Side-chain swaps in a minibinder against an OmpR-family response regulator

The target is a Thiotrichaceae DNA-binding response regulator of the OmpR family, with the sequence: MLVLLIEDHRLLAETLIDYLNSDGIEVDYAATGLQGLGLATHNTYDALILDINLPDLDGFSVCQRLRQQYGLDLPVLMLTARDELTDRLQGFAQGADDYLVKPFANQELVARLQALVKRNRGQVVHKRISLGDLSLDTKTQQVWRAGQEVIVSPTAFKILRILMREAPAIVSREALQNEVWGKDIPDTDALRSHLYNLRKALNQPDQPELIHTIKGVGIKLTS

The starting binder is: GIEELKAEIRRLLDELERVYEANGMTPRQADQVRRYRELFRTQDFDSMQLLQFIVILERLIEENQ

Modelled complex:
């Protein structure tokens, strides 16, 4: 079992790693939320141990990005202080699976971690990405807007996924073309045609436009 | 307070080292105690972090007696 630990406090991190390793659990370590997101998106982990209090992003923001921006549904065990009990409801909305309140026994950490991994292995894993009322499923390539399914081409789906991942940042046309087509980039008419069809498919009566062209700069999605 | 929790941690680190020595301290255990003392000396702590470390130390002592 390989887990990712995101914890900025070095002594706590060292004690947890020592215990997990002695129990046969391999651990990758990140001291910041952004470092942890980098590891989680480039590697495969059985679970994530996530401290809510981090120096750059809070743990709720890390969990939200994992679920919504990257479509990762790996089990997340949050570590929380007792006086943050009301934050449990917010964490469930952001996609946390379980909580462990400090101070905790290391045996309790391992037991909860193992329970989460066992439950996840017994379920079909769906990668869902959401931003406002827009959602997509990376496994089925389905798209919904305001609960209504939207039919898009496989290419339009890739474009939408990239724009949702980077939102609200502007993605250059070059970056979008490179990720969608790699070395086989068609002319600029292909991207323009797919964006037109994607906008048309997402457009709902009386709702704001989600995809914006910034002339000379790129494309962005806002919710 | 914070200073009482720190004093307890110093006592527990001393006790952990004594328990390890009594049982024939391994190089791994010696490295662990060294790392914990260094990190404890050089980092800032809030009360919850100190309490968590106390729980960990008490458990280590118990498991090695």
């Amino acid at each position: 079992m390989l887990v990712l630990l995101i914890e900025d406090h070095r002594l706590l991190a060292e004690t947890l790693i020592d215990y997990l390793n002695s129990d046969g659990i391999e651990v990758d370590y990140a001291a910041t939320g952004l470092q942890g997101l980098g590891l989680a998106t480039h590697n495969t982990y059985d679970a994530l141990i996530l401290d809510i209090n981090l120096p750059d992003l809070d743990g709720f923001s890390v969990c939200q990005r994992l679920r919504q921006q990257y479509g990762l549904d790996l089990p997340v065990l949050m570590l929380t202080a007792r006086d943050e009990l009301t934050d449990r409801l917010q964490g469930f909305a952001q996609g946390a699976d379980d909580y462990l309140v400090k101070p905790f026994a290391n045996q309790e950490l391992v037991a909860r971690l193992q329970a989460l991994v066992k439950r996840n292995r017994g379920q079909v894993v769906h990668k869902r990405i959401s931003l406002g009322d827009l959602s997509l499923d990376t496994k089925t390539q389905q798209v919904w807007r305001a609960g209504q399914e939207v039919i898009v081409s496989p290419t339009a789906f890739k474009i939408l996924r990239i724009l949702m991942r980077e939102a609200p940042a502007i993605v250059s046309r070059e970056a979008l073309q490179n990720e969608v087509w790699g070395k086989d980039i068609p002319d600029t008419d292909a991207l323009r045609s797919h964006l037109y069809n994607l906008r048309k498919a997402l457009n709902q009566p009386d709702q704001p436009e989600l995809i914006h062209t910034i002339k000379g700069v790129g494309i962005k999605l806002t919710s | 307070g914070i200073e009482e929790l720190k004093a307890e941690i110093r006592r527990l680190l001393d006790e952990l080292e004594r328990v390890y020595e009594a049982n024939g301290m391994t190089p791994r255990q010696a490295d662990q105690v060294r790392r914990y003392r260094e990190l404890f000396r050089t980092q800032d702590f809030d009360s919850m972090q100190l309490l968590q470390f106390i729980v960990i130390l008490e458990r280590l002592i118990e498991e090695n007696q």

All structures and binding effects described here are computed predictions, and none has been measured.

The first round swaps binder residues Q to M at position 32, Q to E at position 43 and R to E at position 59. Predicted binding is far stronger, and the variant becomes the incumbent, the design on which further swaps are made. On helix 2, M32 rests against target D18, which glutamine only grazed, while E43 keeps its predecessor's contacts. On helix 3, R59 reached only target Q107, whereas E59 also meets A105 and N106 and hydrogen-bonds to the backbone of N106 and Q107. A carboxylate plausibly suits the exposed amides where a target helix begins, although no swap is isolated.

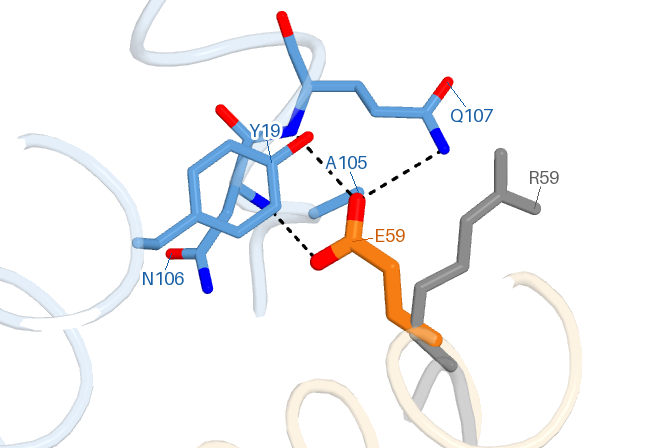
R to E at position 59 near target Y19, A105, N106 and Q107, with the old side chain gray, the new one orange and target residues blue. These views use one predicted model apiece and draw its polar contacts as dashes; a bond that most other predictions lack is treated as absent in the text.

Round two swaps M to S at position 48 and L to D at position 51, and is far inferior by the score. In the incumbent, these helix 3 residues lie by the target's K102–P103 loop, M48 covering both residues and L51 brushing the proline. The variant cannot be placed reliably, so lost nonpolar cover is only a possible cause.

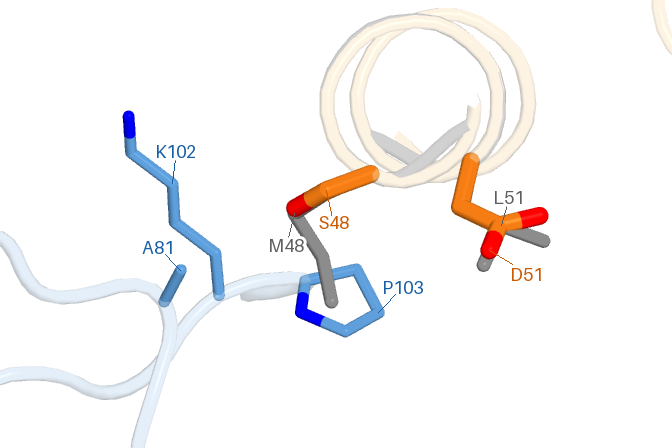
M to S at position 48 and L to D at position 51, overlaid on the earlier pose beside target A81, K102 and P103.

With D to E at position 44, D to T at position 46 and M to S at position 48, the next variant is expected to be a much weaker binder. Its placement is also uncertain. Binder loop residues D44 and D46 made little or no contact, so suspicion falls on the serine shared with round two.

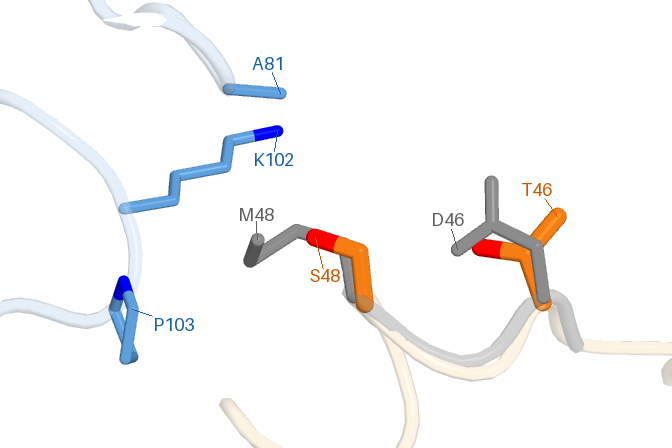
M to S at position 48 and D to T at position 46, overlaid on the earlier pose beside target A81, K102 and P103.

Round four combines Y to V at position 36, F to V at position 40 and E to W at position 43. Predicted binding is far weaker, and no dependable complex emerges. Binder Y36 lay along target L11, E14 and T15 and hydrogen-bonded to D18, F40 skimmed L11, and E43 bonded to the L11 backbone. Valine lacks tyrosine's reach and hydroxyl, and tryptophan may be too bulky for the loop.

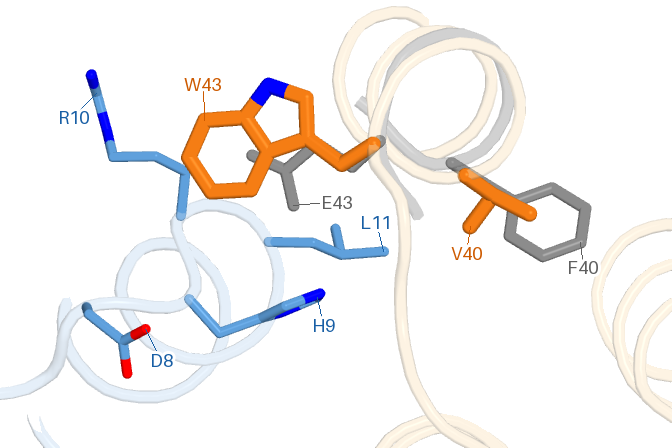
E to W at position 43 and F to V at position 40, overlaid on the earlier pose beside target D8, H9, R10 and L11.

Swapping R to A at position 28, E to Q at position 43 and F to L at position 45 gives a design far inferior by the score. Alanine cannot reproduce the hydrogen bond from binder R28 to the target's D18 backbone, and the other swaps alter the loop facing target H9, R10 and L11. Without a trustworthy model, the cause stays open.

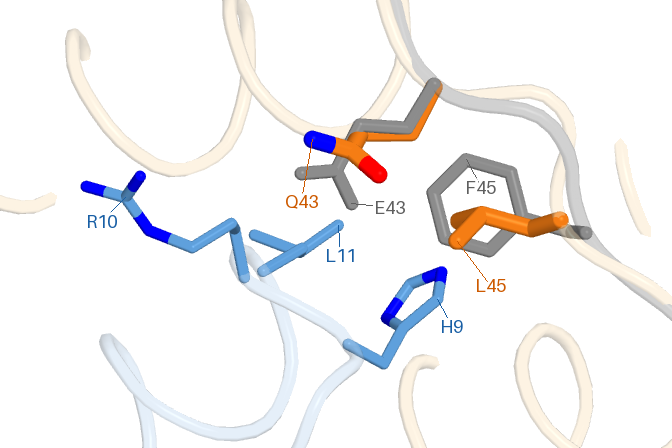
E to Q at position 43 and F to L at position 45, overlaid on the earlier pose beside target H9, R10 and L11.

Round six swaps F to S at position 45 and S to E at position 47. It is superior by the score, and both swaps enter the incumbent. Where F45 leaned on target H9 and L11, serine hydrogen-bonds to H9, and binder E43 gains contact with H9 and a bond to the R10 backbone. Binder Y36 loses target L11, and position 47 stays outside the interface. A small polar residue may let the loop settle more closely.

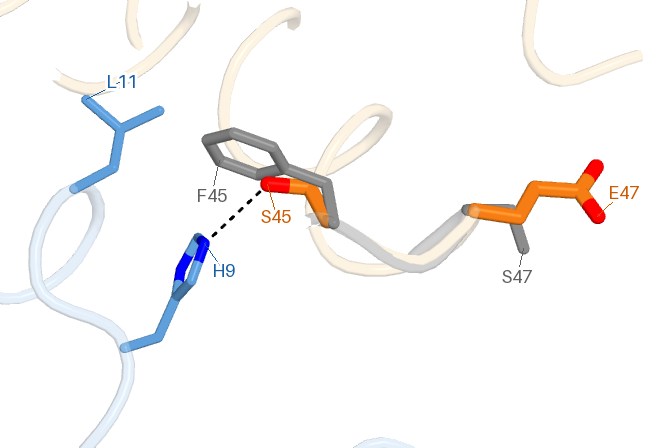
F to S at position 45 and S to E at position 47, with target H9 and L11.

Next come L to M at position 51 and F to Y at position 53, and predicted binding is weaker. Position 51 still only grazes target P103. The ring at 53 keeps target L11 but trades T15 for L12, while binder E43 and S45 lose their hydrogen bonds to target H9. The added hydroxyl may fit poorly among the leucines and displace the loop.

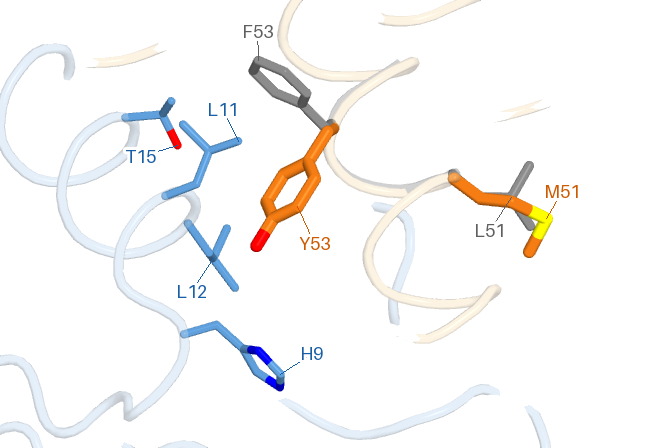
F to Y at position 53 and L to M at position 51, with target H9, L11, L12 and T15.

Round eight swaps L to F at position 39, F to L at position 40 and F to L at position 53, and is expected to give a much weaker binder. F39 loses the old contact with target R10, L40 sits more firmly on L11, and L53 retains L11 and T15. Binder E43 loses its bond to target H9, and M48 leaves target P103. These modest shifts do not fully explain so large a decline.

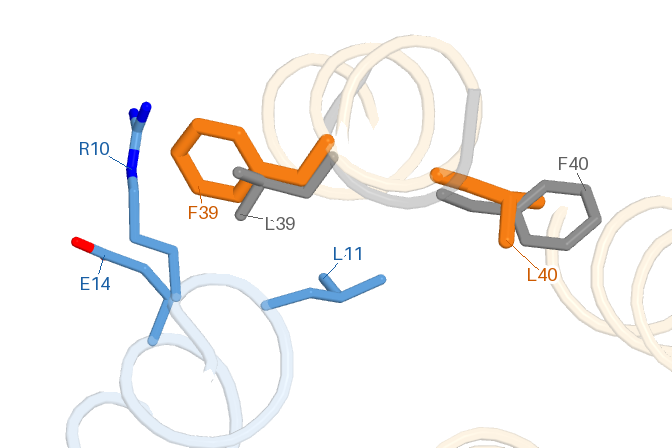
L to F at position 39 and F to L at position 40, with target R10, L11 and E14.

The ninth round, with R to Y at position 28, E to P at position 43 and E to V at position 59, is far inferior by the score. Each replaced residue hydrogen-bonded to the target backbone: R28 at D18, E43 at R10 and L11, and E59 at N106 and Q107. No convincing arrangement is found, perhaps because proline and valine side chains cannot form such bonds.

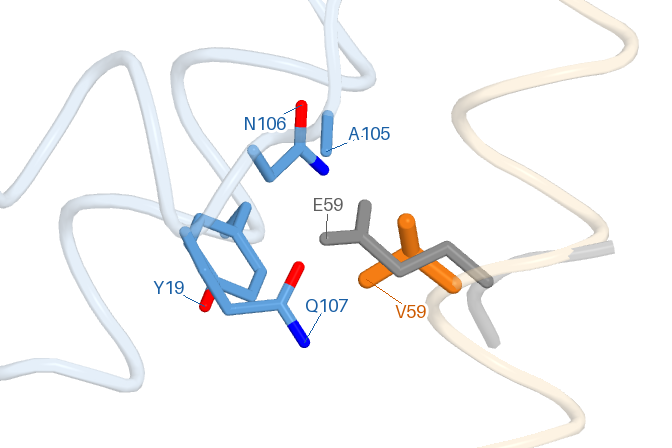
E to V at position 59, overlaid on the earlier pose beside target Y19, A105, N106 and Q107.

Round ten reverts M to Q at position 32 and S to F at position 45, and predicted binding is weaker. Q32 scarcely reaches target D18, and binder R28 loses its bond there. F45 regains target L11 at the cost of the H9 hydrogen bond. This agrees with rounds one and six, without separating the two positions.

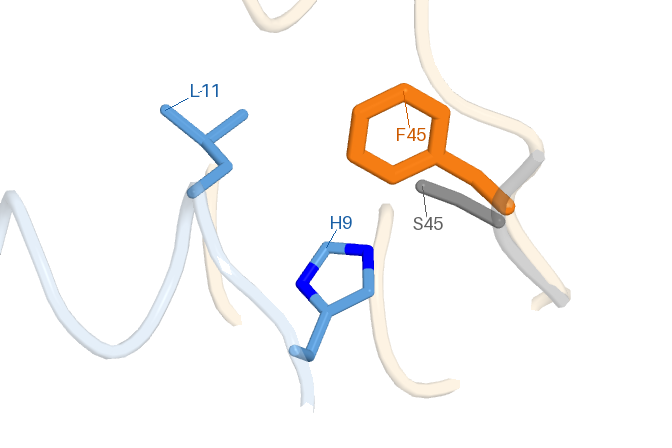
S to F at position 45, with target H9 and L11.

Swapping E to D at position 38 and M to E at position 48 leaves predicted binding about the same, so the incumbent stands. Position 38 makes no lasting contact either way. E48 gives up target P103 but touches A81 and forms a salt bridge with K102. Charge pairing apparently compensates for methionine's packing, as the short serine tried earlier could not.

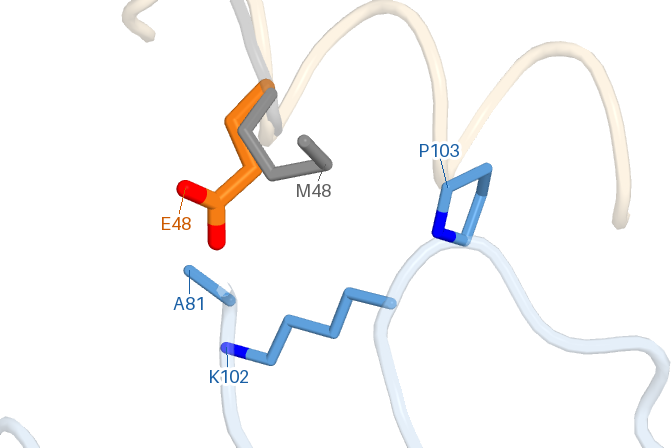
M to E at position 48, with target A81, K102 and P103.

Round twelve swaps F to Q at position 53, V to A at position 55 and E to A at position 63. The variant is expected to be a far weaker binder, and its position on the target is unresolved. From helix 3, F53 covered target L11 and T15, V55 met P103 and A105, and E63 hydrogen-bonded to Y19 and Q107. The swaps probably strip too much from this face.

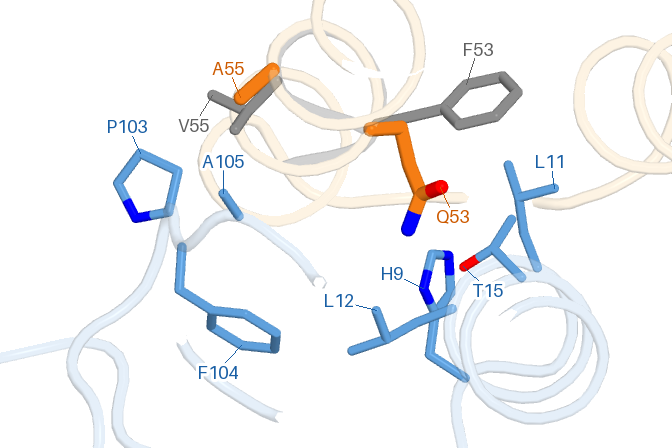
F to Q at position 53 and V to A at position 55, overlaid on the earlier pose beside target H9, L11, L12, T15, P103, F104 and A105.

After E to Q at position 43 and E to K at position 59, predicted binding is much weaker. Q43 keeps the backbone bonds but loses the hydrogen bond to target H9. K59 merely touches target Q107, forfeiting glutamate's hydrogen bonds, and binder E63 loses target Y19. As in round one, this site seems to prefer an acid to a base.

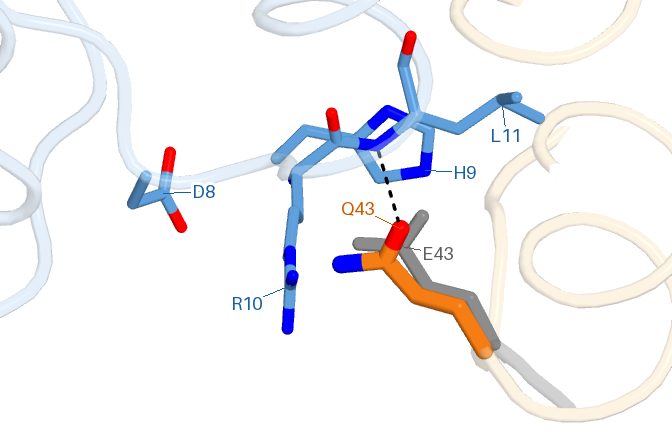
E to Q at position 43, with target D8, H9, R10 and L11.

Round fourteen swaps Q to F at position 52 and E to Y at position 59, and is far inferior by the score. Binder Q52 nestled among target L12, P103 and F104, bonding to the F104 backbone. Aromatic rings may crowd both sites and disrupt their backbone bonds, but the model is too uncertain to show this.

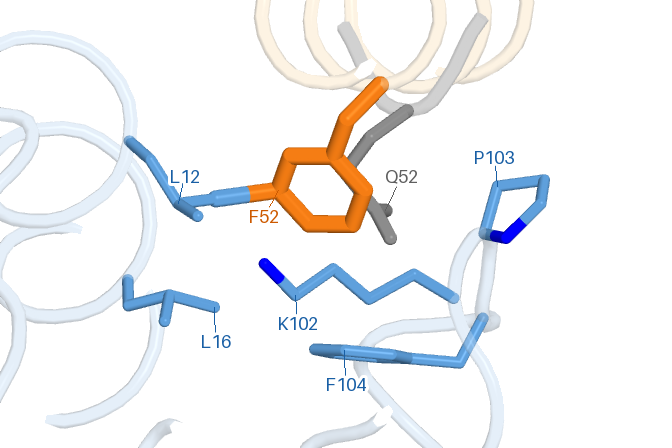
Q to F at position 52, with target L12, L16, K102, P103 and F104.

Round fifteen swaps L to K at position 5, V to L at position 33 and D to E at position 44. Predicted binding is stronger, and all three are kept. Positions 5 and 33, on helices 1 and 2, make no steady contact, and the longer E44 just reaches target H9. Binder Y36 regains target L11 and binder L51 settles on target P103, suggesting an indirect adjustment that the swapped residues' own contacts do not explain.

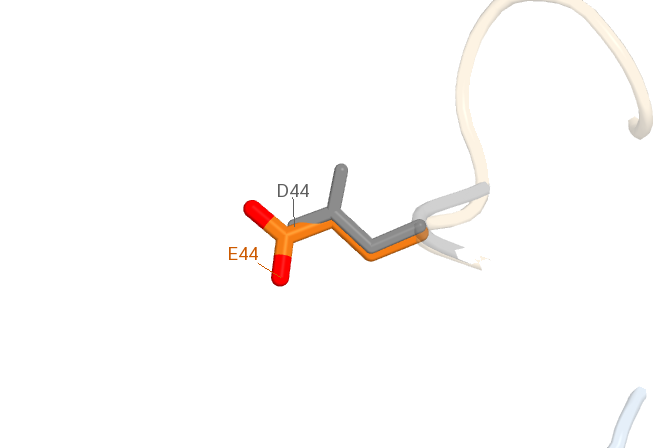
D to E at position 44.

This incumbent, carrying the swaps of rounds one, six and fifteen, is the best design overall, with a confidently modelled interface and far stronger predicted binding than the start. Its sequence is: GIEEKKAEIRRLLDELERVYEANGMTPRQADMLRRYRELFRTEESDEMQLLQFIVILEELIEENQ

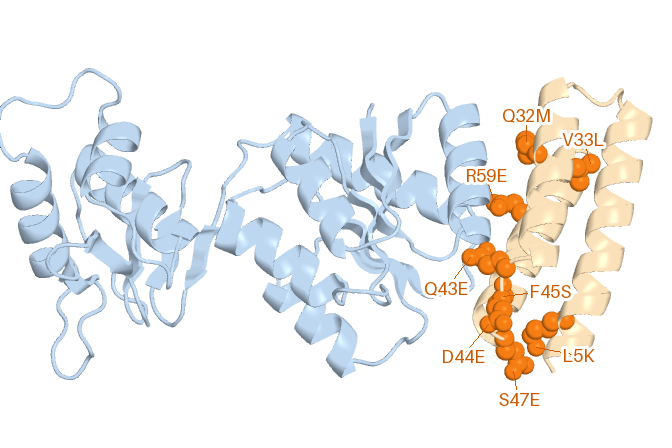
The final complex, with the target pale blue, the binder pale orange and side chains that differ from the start as orange spheres.

The predictions favor a binder that covers target L11 and T15 with Y36, L39, F53 and I56, and meets target E14 and D18 with R35, supported at D18 by R28 and M32. Around this patch they favor side chains that hydrogen-bond to the target backbone, namely glutamate at 43 and 59 and glutamine at 52, together with serine at 45 facing target H9. Position 48 accepts methionine or glutamate against target K102. Although the evidence comes from combined swaps, the predictions argue against serine at 48, basic or hydrophobic residues at 59, replacing E43 or Q52, and reshaping the central aromatic and leucine side chains.